The target is the sulfur carrier protein ThiS from Actinomycetes.

Target sequence: MITLSVNGAPAELPDGTTVADLVAQRAAGHDRVAVARNGDVVPRSSWPATPLTSGDTVEVLAPTAGG

Starting antibody Fv, numbered sequentially along each chain: VH: QVQLQESGPGLVKPSETLSLTCTVSGGSLLNEEVSLGWIRQPPGKGLEWIGSIDYSGSTYYNPSLKSRVTISVDTSKNQFSLKMNSMTAADTAVYYCARIITLILARSPPRYLNFVHYWGQGTLVTVSS VL: QSALTQPPSVSGAPGQRVAISCTGSSAYISAGNPVHWYQQLPRTAPKLLIYGNDKRPSGVPDRFSGSQSGTSASLVITGLQPEDEADYFCQSYVSSLRVTVFGTGTKVTVL

Predicted structure:
């Protein structure tokens, strides 16, 4: 398990969890979101190849009107 | 952590061209959800958007400044820049570079979520003499 | 001439609630055209406080909240603290013109 922060709240995820996996769990039903990992926006094309690690700070930026 | 730092002269003579550079560190310069921009603030006054450049290289400028502003990117140096011609005393301000998040909210008609994620430290530019 | 109008100043004692309005035409503020807020502490750069009307990025205390109704948006500070003394700016984006517009700014004074 890895331990990180998502939108300011503690989370535990399986080892090897990617940004794509996190978006699938946290942003289902949103048309489009942005993800910042440790303050840097992760391009959508890189989400499947970007693993999360313990100590990461992740911000999932979702539109208000869509969700 | 992503950081933005402005560099350039603090003093510019009237009628001359301002040239500022913003260096982005701790992260990528641009991607499909990130635009780069410039914002200024005259001393003791409010914020004025100057313009932005997106991932595709398209530029958008404040209509009141458009005739004298150019924003460009140098990806090899992880930098982007502002040139502003014909400076006057009214252009004295703190100049900020900005990293902007842009997301599609709706498709018919197109609407965007567009806000400044990170601001640079700011650099005072005085137009004098 | 500003597209987004804010009161020039508001004040409150520590622990009190203050509210800052941001008003414009429907071209600037409407349902589906969200408002964002920035805090500028004295002699510092602005920082993102609220995006998408009501969302707080990590690190922003929950005493800050935002809302939007009609052509108006509001930033509310509850439990006002001395360190909240700053300038506050709203911002919107005119999608059809691809332009960013800032509000006129509000100075919050803590008494």
């Amino acid at each position: 398990m890895i331990t990180l922060s998502v939108n300011g709240a503690p989370a535990e995820l399986p080892d090897g969890t990617t940004v794509a996996d996190l978006v699938a769990q946290r942003a289902a039903g949103h048309d489009r979101v942005a993800v910042a990992r440790n303050g840097d926006v992760v391009p959508r094309s890189s989400w499947p190849a970007t693993p999360l690690t313990s100590g990461d700070t992740v911000e999932v930026l979702a539109p208000t009107a869509g969700g | 952590q992503v950081q933005l730092q402005e560099s350039g002269p603090g003093l510019v003579k009237p009628s001359e061209t301002l040239s500022l550079t913003c260096t982005v560190s701790g992260g990528s310069l641009l991607n499909e959800e990130v635009s780069l921009g410039w914002i200024r603030q005259p001393p003791g006054k409010g914020l004025e958007w100057i313009g932005s450049i997106d991932y595709s290289g398209s530029t958008y400028y404040n209509p009141s400044l458009k005739s004298r502003v150019t924003i460009s990117v140098d990806t090899s140096k992880n930098q982007f820049s502002l040139k502003m011609n014909s400076m006057t005393a009214a252009d004295t301000a703190v100049y900020y570079c900005a990293r902007i998040i842009t997301l599609i909210l709706a498709r018919s008609p197109p609407r965007y979520l567009n806000f400044v994620h990170y601001w640079g430290q700011g650099t005072l530019v005085t137009v004098s003499s | 001439q500003s597209a987004l109008t804010q009161p020039p100043s508001v004040s409150g004692a520590p622990g009190q609630r203050v509210a800052i309005s941001c008003t414009g035409s429907s071209a600037y503020i409407s349902a589906g055209n969200p408002v964002h807020w920035y805090q500028q502490l004295p002699r510092t750069a602005p920082k993102l406080l609220i995006y998408g009307n009501d969302k707080r990025p990590s690190g922003v205390p929950d005493r800050f909240s935002g809302s939007q109704s009609g052509t108006s948006a509001s930033l509310v500070i509850t439990g006002l603290q001395p360190e909240d003394e700053a300038d506050y700016f709203c911002q919107s984006y005119v999608s059809s013109l691809r332009v960013t517009v800032f509000g006129t700014g509000t100075k919050v004074t803590v008494l």

All structures and outcomes here are computed predictions, untested by experiment.

## Heavy L103E, light D54Y

Heavy L103 rests against target R32, V33 and A34, while light D54 has no regular partner. What happens with heavy L103E and light D54Y?

Result: The mutant is inferior by the score, so the starting design remains the incumbent, the best so far. No reliable binding pose emerges, possibly because glutamate suits that largely nonpolar patch poorly.

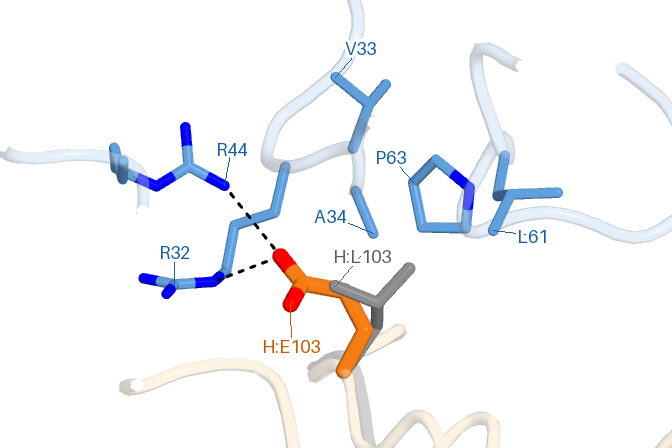
Heavy L103E near target R32, V33 and A34, with the old side chain gray, the new one orange and the target blue. Throughout, dashed lines are the polar contacts of just the one model drawn; the description keeps to bonds found in a majority of the models.

## Heavy N31F, light Y51G

Heavy N31 hydrogen-bonds to the backbone of target V41 and touches P43; light Y51 lies against target L61. How do heavy N31F and light Y51G fare?

Result: By the score this pair is inferior, and its placement is uncertain. Phenylalanine cannot supply asparagine's hydrogen bond and glycine has no side chain, so either edit could be responsible.

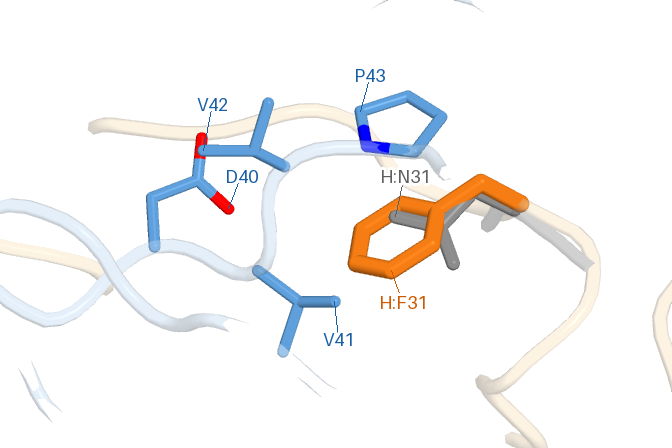
Heavy N31F overlaid on the incumbent's pose, near target V41 and P43.

## Heavy E32I, heavy R107F

Heavy E32 sits against target P43, and heavy R107 grazes target D31. What if E32I and R107F make both hydrophobic?

Result: The mutant scores as inferior. With no dependable model of the complex, contacts cannot explain why.

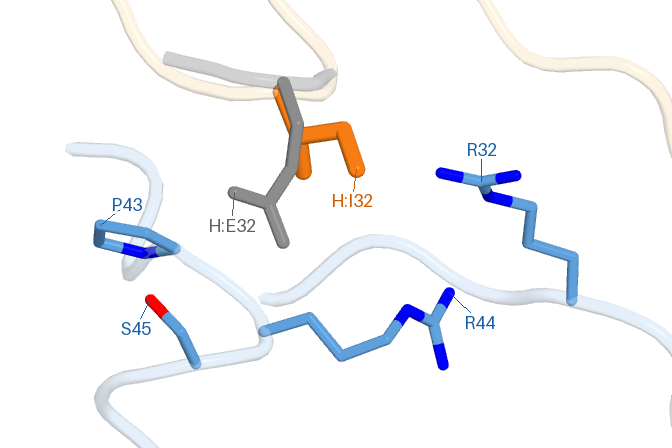
Heavy E32I overlaid on the incumbent's pose, near target P43, R44 and S45.

## Heavy A106E, light P34L

Neither heavy A106 nor light P34 touches the target consistently. Do heavy A106E and light P34L make a difference?

Result: This mutant is superior by the score and becomes the incumbent. Light L34 brushes target P63 and T64, heavy E106 finds no lasting partner, and light K55 loses contact with target T64. Leucine's reach may help, but such faint contacts explain little.

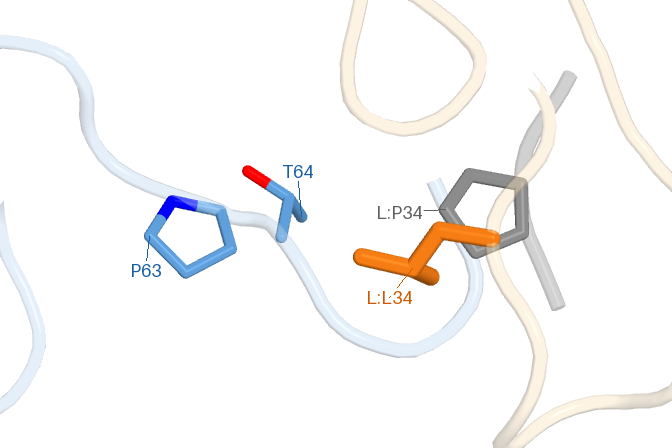
Light P34L beside target P63 and T64.

## Light Y51F

In the incumbent, light Y51 touches target L61 and hydrogen-bonds to the backbone of target A62. What does removing its hydroxyl with Y51F do?

Result: The mutant is far inferior by the score and cannot be placed with confidence. The hydroxyl's bond seems important, at least with the surrounding residues as they stand.

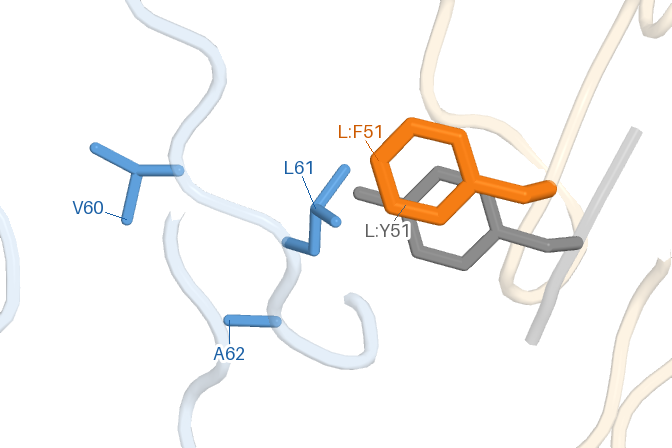
Light Y51F beside target V60, L61 and A62.

## Light P57E, light S58G

Light P57 skims target E59. Light S58 hydrogen-bonds to that glutamate through both backbone and side chain, and to the backbone of target G8. Where do P57E and S58G lead?

Result: They give a far inferior score and no trustworthy pose. Losing serine's hydroxyl and putting a negative charge near target E59 are both plausible causes.

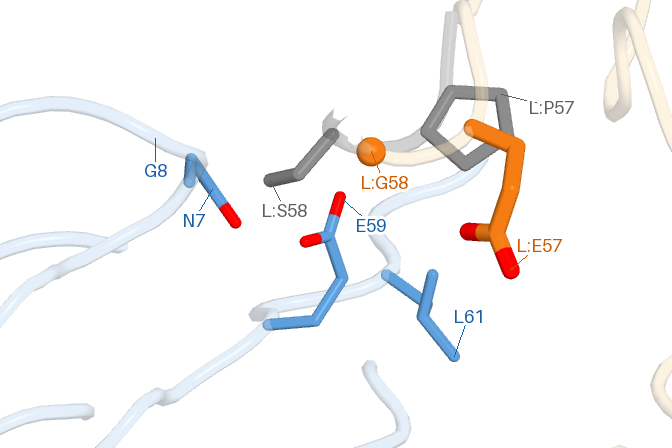
Light S58G and P57E overlaid on the incumbent's pose, near target G8 and E59.

## Heavy L105V, light Y51S

Heavy L105 contacts target R32 and P63, its backbone bonding to the arginine. Light Y51 engages target L61 and A62. What comes of shrinking both, with heavy L105V and light Y51S?

Result: The pair is far inferior by the score, and the complex is poorly defined. The shorter side chains may fail to reach their partners.

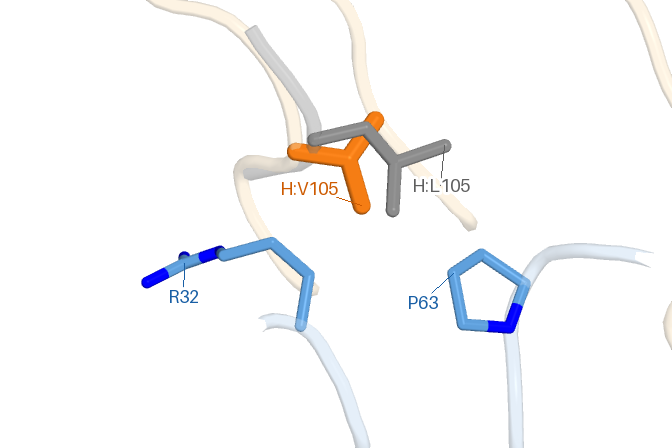
Heavy L105V beside target R32 and P63.

## Light Y51D

Light Y51 offers a ring to target L61 and a hydrogen bond to target A62. How does the acidic Y51D compare?

Result: It is inferior by the score, with no convincing pose. Charged aspartate probably makes a poor neighbour for leucine, and its side chain cannot donate a hydrogen bond.

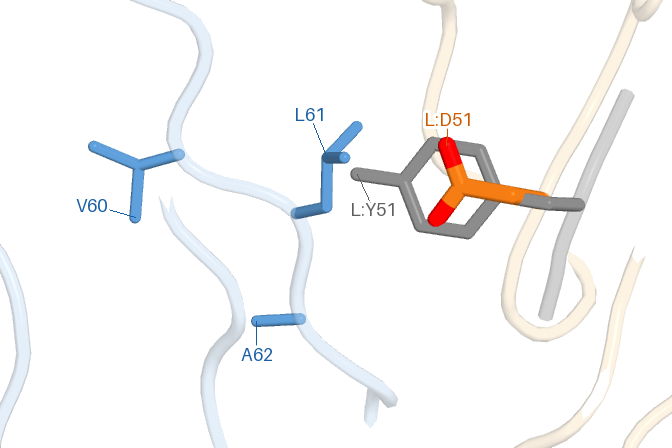
Light Y51D beside target V60, L61 and A62.

## Heavy N31L, light A31R

Heavy N31 bonds to the backbone of target V41 and leans on P43, whereas light A31 has no stable contact. What follows from heavy N31L with light A31R?

Result: A far inferior score follows, and the pose is unresolved. Leucine is near asparagine in size but nonpolar, which points to the missing hydrogen bond, though the new arginine could also contribute.

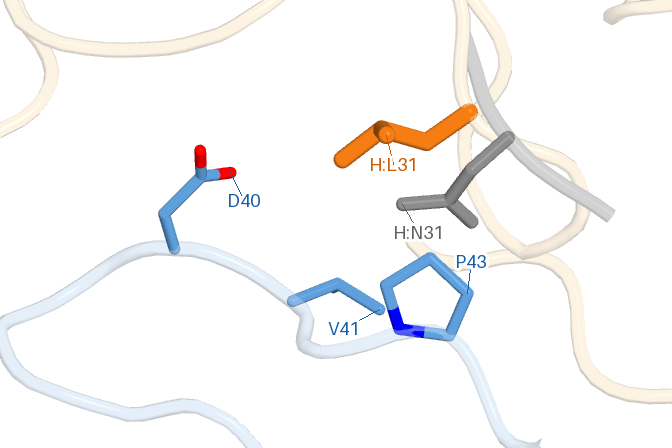
Heavy N31L beside target D40, V41 and P43.

## Heavy S108P, heavy H117M

Heavy S108 makes no persistent contact, and heavy H117 lightly touches target A36, G39 and V41. How do S108P and H117M perform?

Result: The mutant is inferior by the score and lacks a reliable pose. Proline may distort the CDR-H3 loop, or methionine may fit less well than a ring.

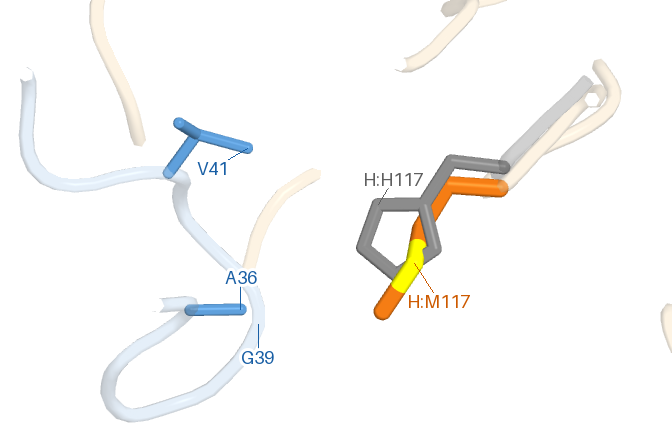
Heavy H117M beside target A36, G39 and V41.

## Heavy R107F, heavy H117Y

Heavy R107 has no regular partner in the incumbent, and heavy H117 only grazes target A36, G39 and V41. What do R107F and H117Y bring?

Result: Superior by the score, this mutant takes over as incumbent. Heavy F107 lies against target R32, and heavy Y117 against target A36 and L61. Light K55 regains target T64, while heavy L105 loses its backbone bond to target R32. Added packing is the likely benefit, although neither ring can be credited alone.

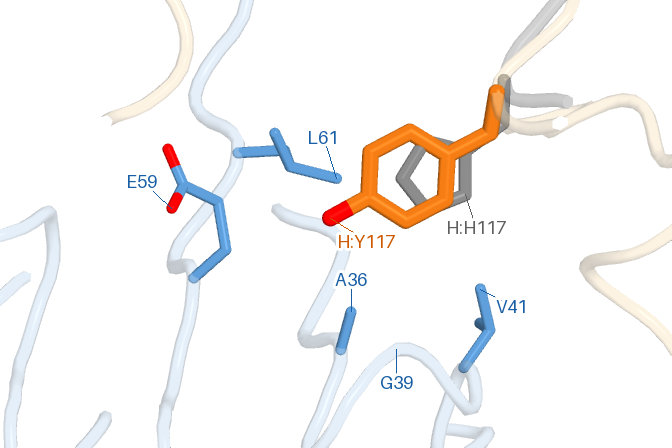
Heavy H117Y among target A36, G39, V41 and L61.

## Heavy Y118F

Heavy Y118 rests on target G39. What happens when Y118F removes its hydroxyl?

Result: The mutant is superior by the score, and the edit is kept. Heavy F118 still covers target G39, so the ring appears sufficient, but the unchanged contact does not explain the gain.

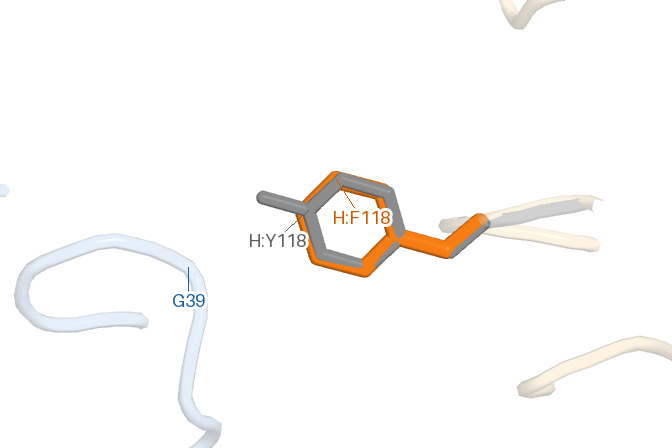
Heavy Y118F beside target G39.

## Heavy V116I, light Y51F

Heavy V116 has no consistent contact, while light Y51 still meets target L61 and bonds to A62. How does this incumbent take heavy V116I with light Y51F?

Result: The pair is inferior by the score. Heavy I116 gains no partner, and light F51 keeps target L61 but loses the bond to A62, apparently with nothing here to compensate.

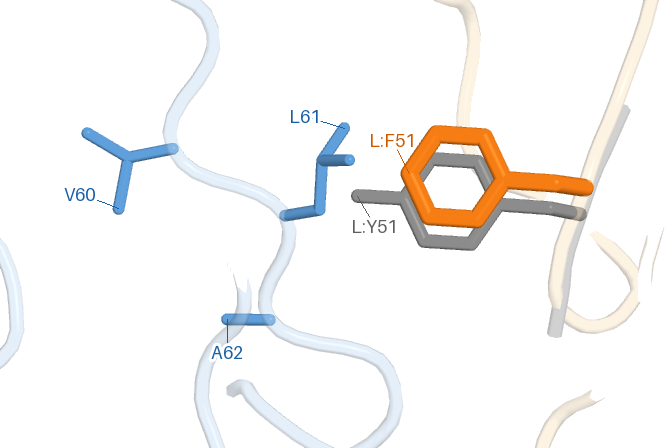
Light Y51F near target V60, L61 and A62.

## Heavy Y117E

Heavy Y117 nestles against target A36 and L61. What is the effect of Y117E?

Result: This single edit is far inferior by the score and leaves the pose in doubt. The likely reason is that a charge replaces a broad ring on a hydrophobic surface.

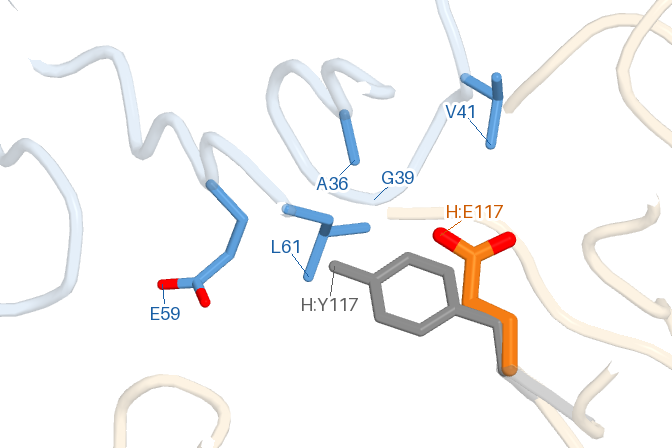
Heavy Y117E overlaid on the incumbent's pose, near target A36 and L61.

## Heavy R99L, heavy F118V, light Y51H

Heavy R99 forms a salt bridge with target D40, heavy F118 covers target G39, and light Y51 engages target L61 and A62. What do heavy R99L, heavy F118V and light Y51H do together?

Result: By the score, the mutant is far inferior. Heavy L99 merely brushes target V41, heavy V118 has no firm contact, and light H51 retains only target L61. Heavy E32 also loses target P43 and S45. Heavy E33 gains a salt bridge to target R44, and heavy I101 and Y117 reach target L61 and V41 respectively, but these gains seem too small to offset the losses.

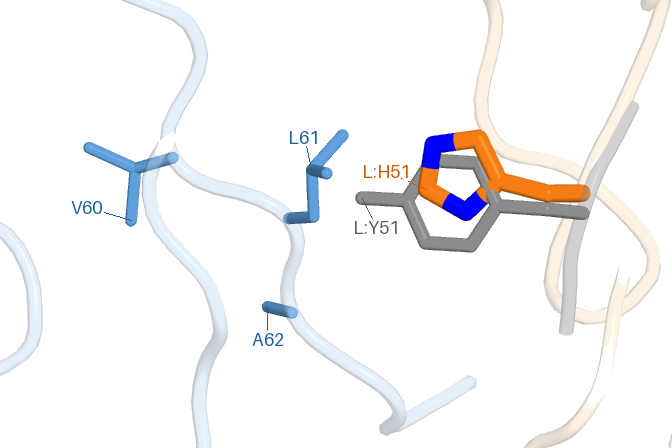
Light Y51H beside target V60, L61 and A62.

## Heavy N31L, light P57F

Heavy N31 bonds to target V41 and touches P43, while light P57 just reaches target E59. How does heavy N31L fare alongside light P57F?

Result: The combination is far inferior by the score. Heavy L31 keeps target P43 but loses the bond to V41. Light F57 meets target E59 and L61, and heavy F115 reaches that leucine too, yet light Y51 loses its bond to target A62 and heavy V2 leaves target G39. Here, extra packing apparently fails to repay the lost hydrogen bonds.

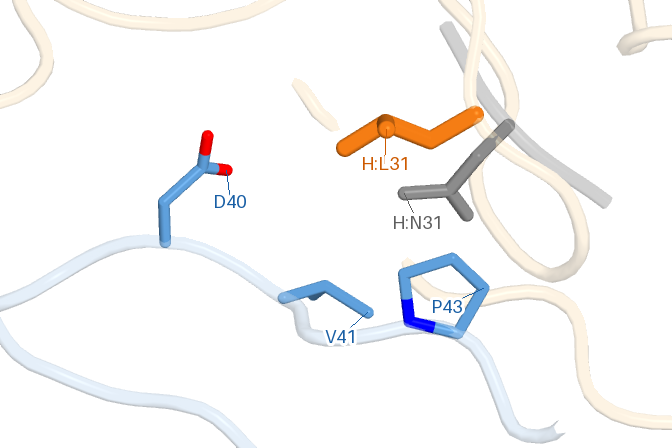
Heavy N31L near target D40, V41 and P43.

## Heavy F115M, light Y51F, light D54N

Heavy F115 and light D54 lack regular partners, and light Y51 touches target L61 while bonding to A62. What comes of heavy F115M with light Y51F and D54N?

Result: The mutant is superior by the score and replaces the incumbent. Light F51 gives up the hydrogen bond but touches both target L61 and P63. Heavy M115 grazes target L61, and light N54 remains unengaged. Heavy E33 gains target P43, and heavy I101 gains target A34. Since light Y51F scores poorly in earlier mutants, its companions may allow a compensating fit, though no edit's share is isolated.

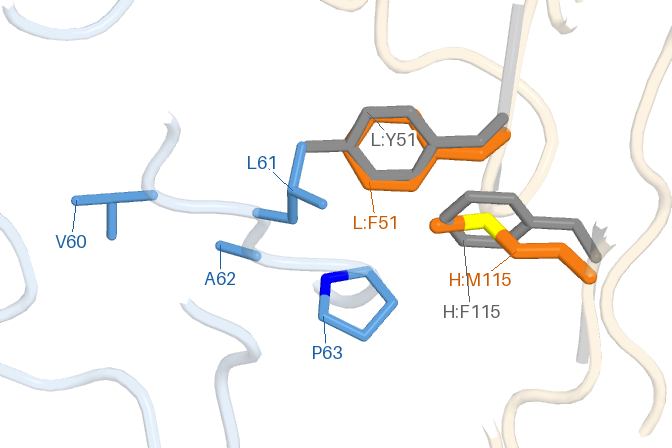
Light Y51F and heavy F115M near target L61, A62 and P63.

## What this target wants

This last incumbent is the overall best, far superior to the start by the score, with a confidently predicted interface. It carries heavy A106E, R107F, F115M, H117Y and Y118F, and light P34L, Y51F and D54N.

Final sequence: VH: QVQLQESGPGLVKPSETLSLTCTVSGGSLLNEEVSLGWIRQPPGKGLEWIGSIDYSGSTYYNPSLKSRVTISVDTSKNQFSLKMNSMTAADTAVYYCARIITLILEFSPPRYLNMVYFWGQGTLVTVSS VL: QSALTQPPSVSGAPGQRVAISCTGSSAYISAGNLVHWYQQLPRTAPKLLIFGNNKRPSGVPDRFSGSQSGTSASLVITGLQPEDEADYFCQSYVSSLRVTVFGTGTKVTVL

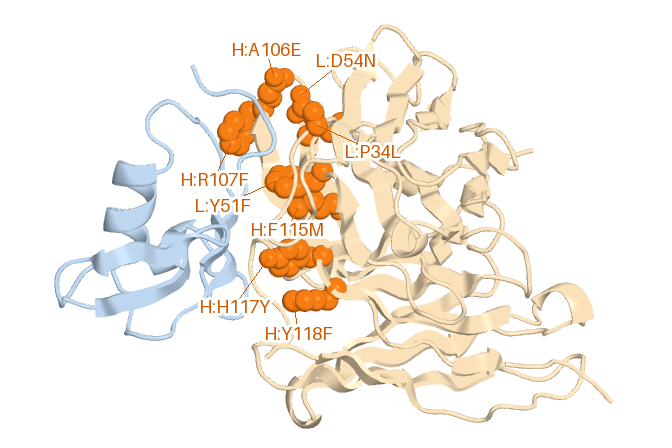
The final complex, with the target pale blue, the binder pale orange and side chains that differ from the start as orange spheres.

The predictions favor hydrophobic side chains along the target's strands and adjoining loops: leucines at heavy 103 and 105 around target R32 to A34, tyrosine at heavy 117 on target A36 and L61, and phenylalanine at heavy 118 on target G39. Light 51 does best with tyrosine or phenylalanine against target L61, the latter succeeding only alongside heavy F115M and light D54N.

They also favor keeping the polar anchors, although this evidence comes from combined edits: heavy N31 for the backbone of target V41, heavy R99 for target D40, and light S58 for target E59. They argue against acidic residues at heavy 103, heavy 117 or light 51, small residues at light 51, and hydrophobic replacements for heavy N31.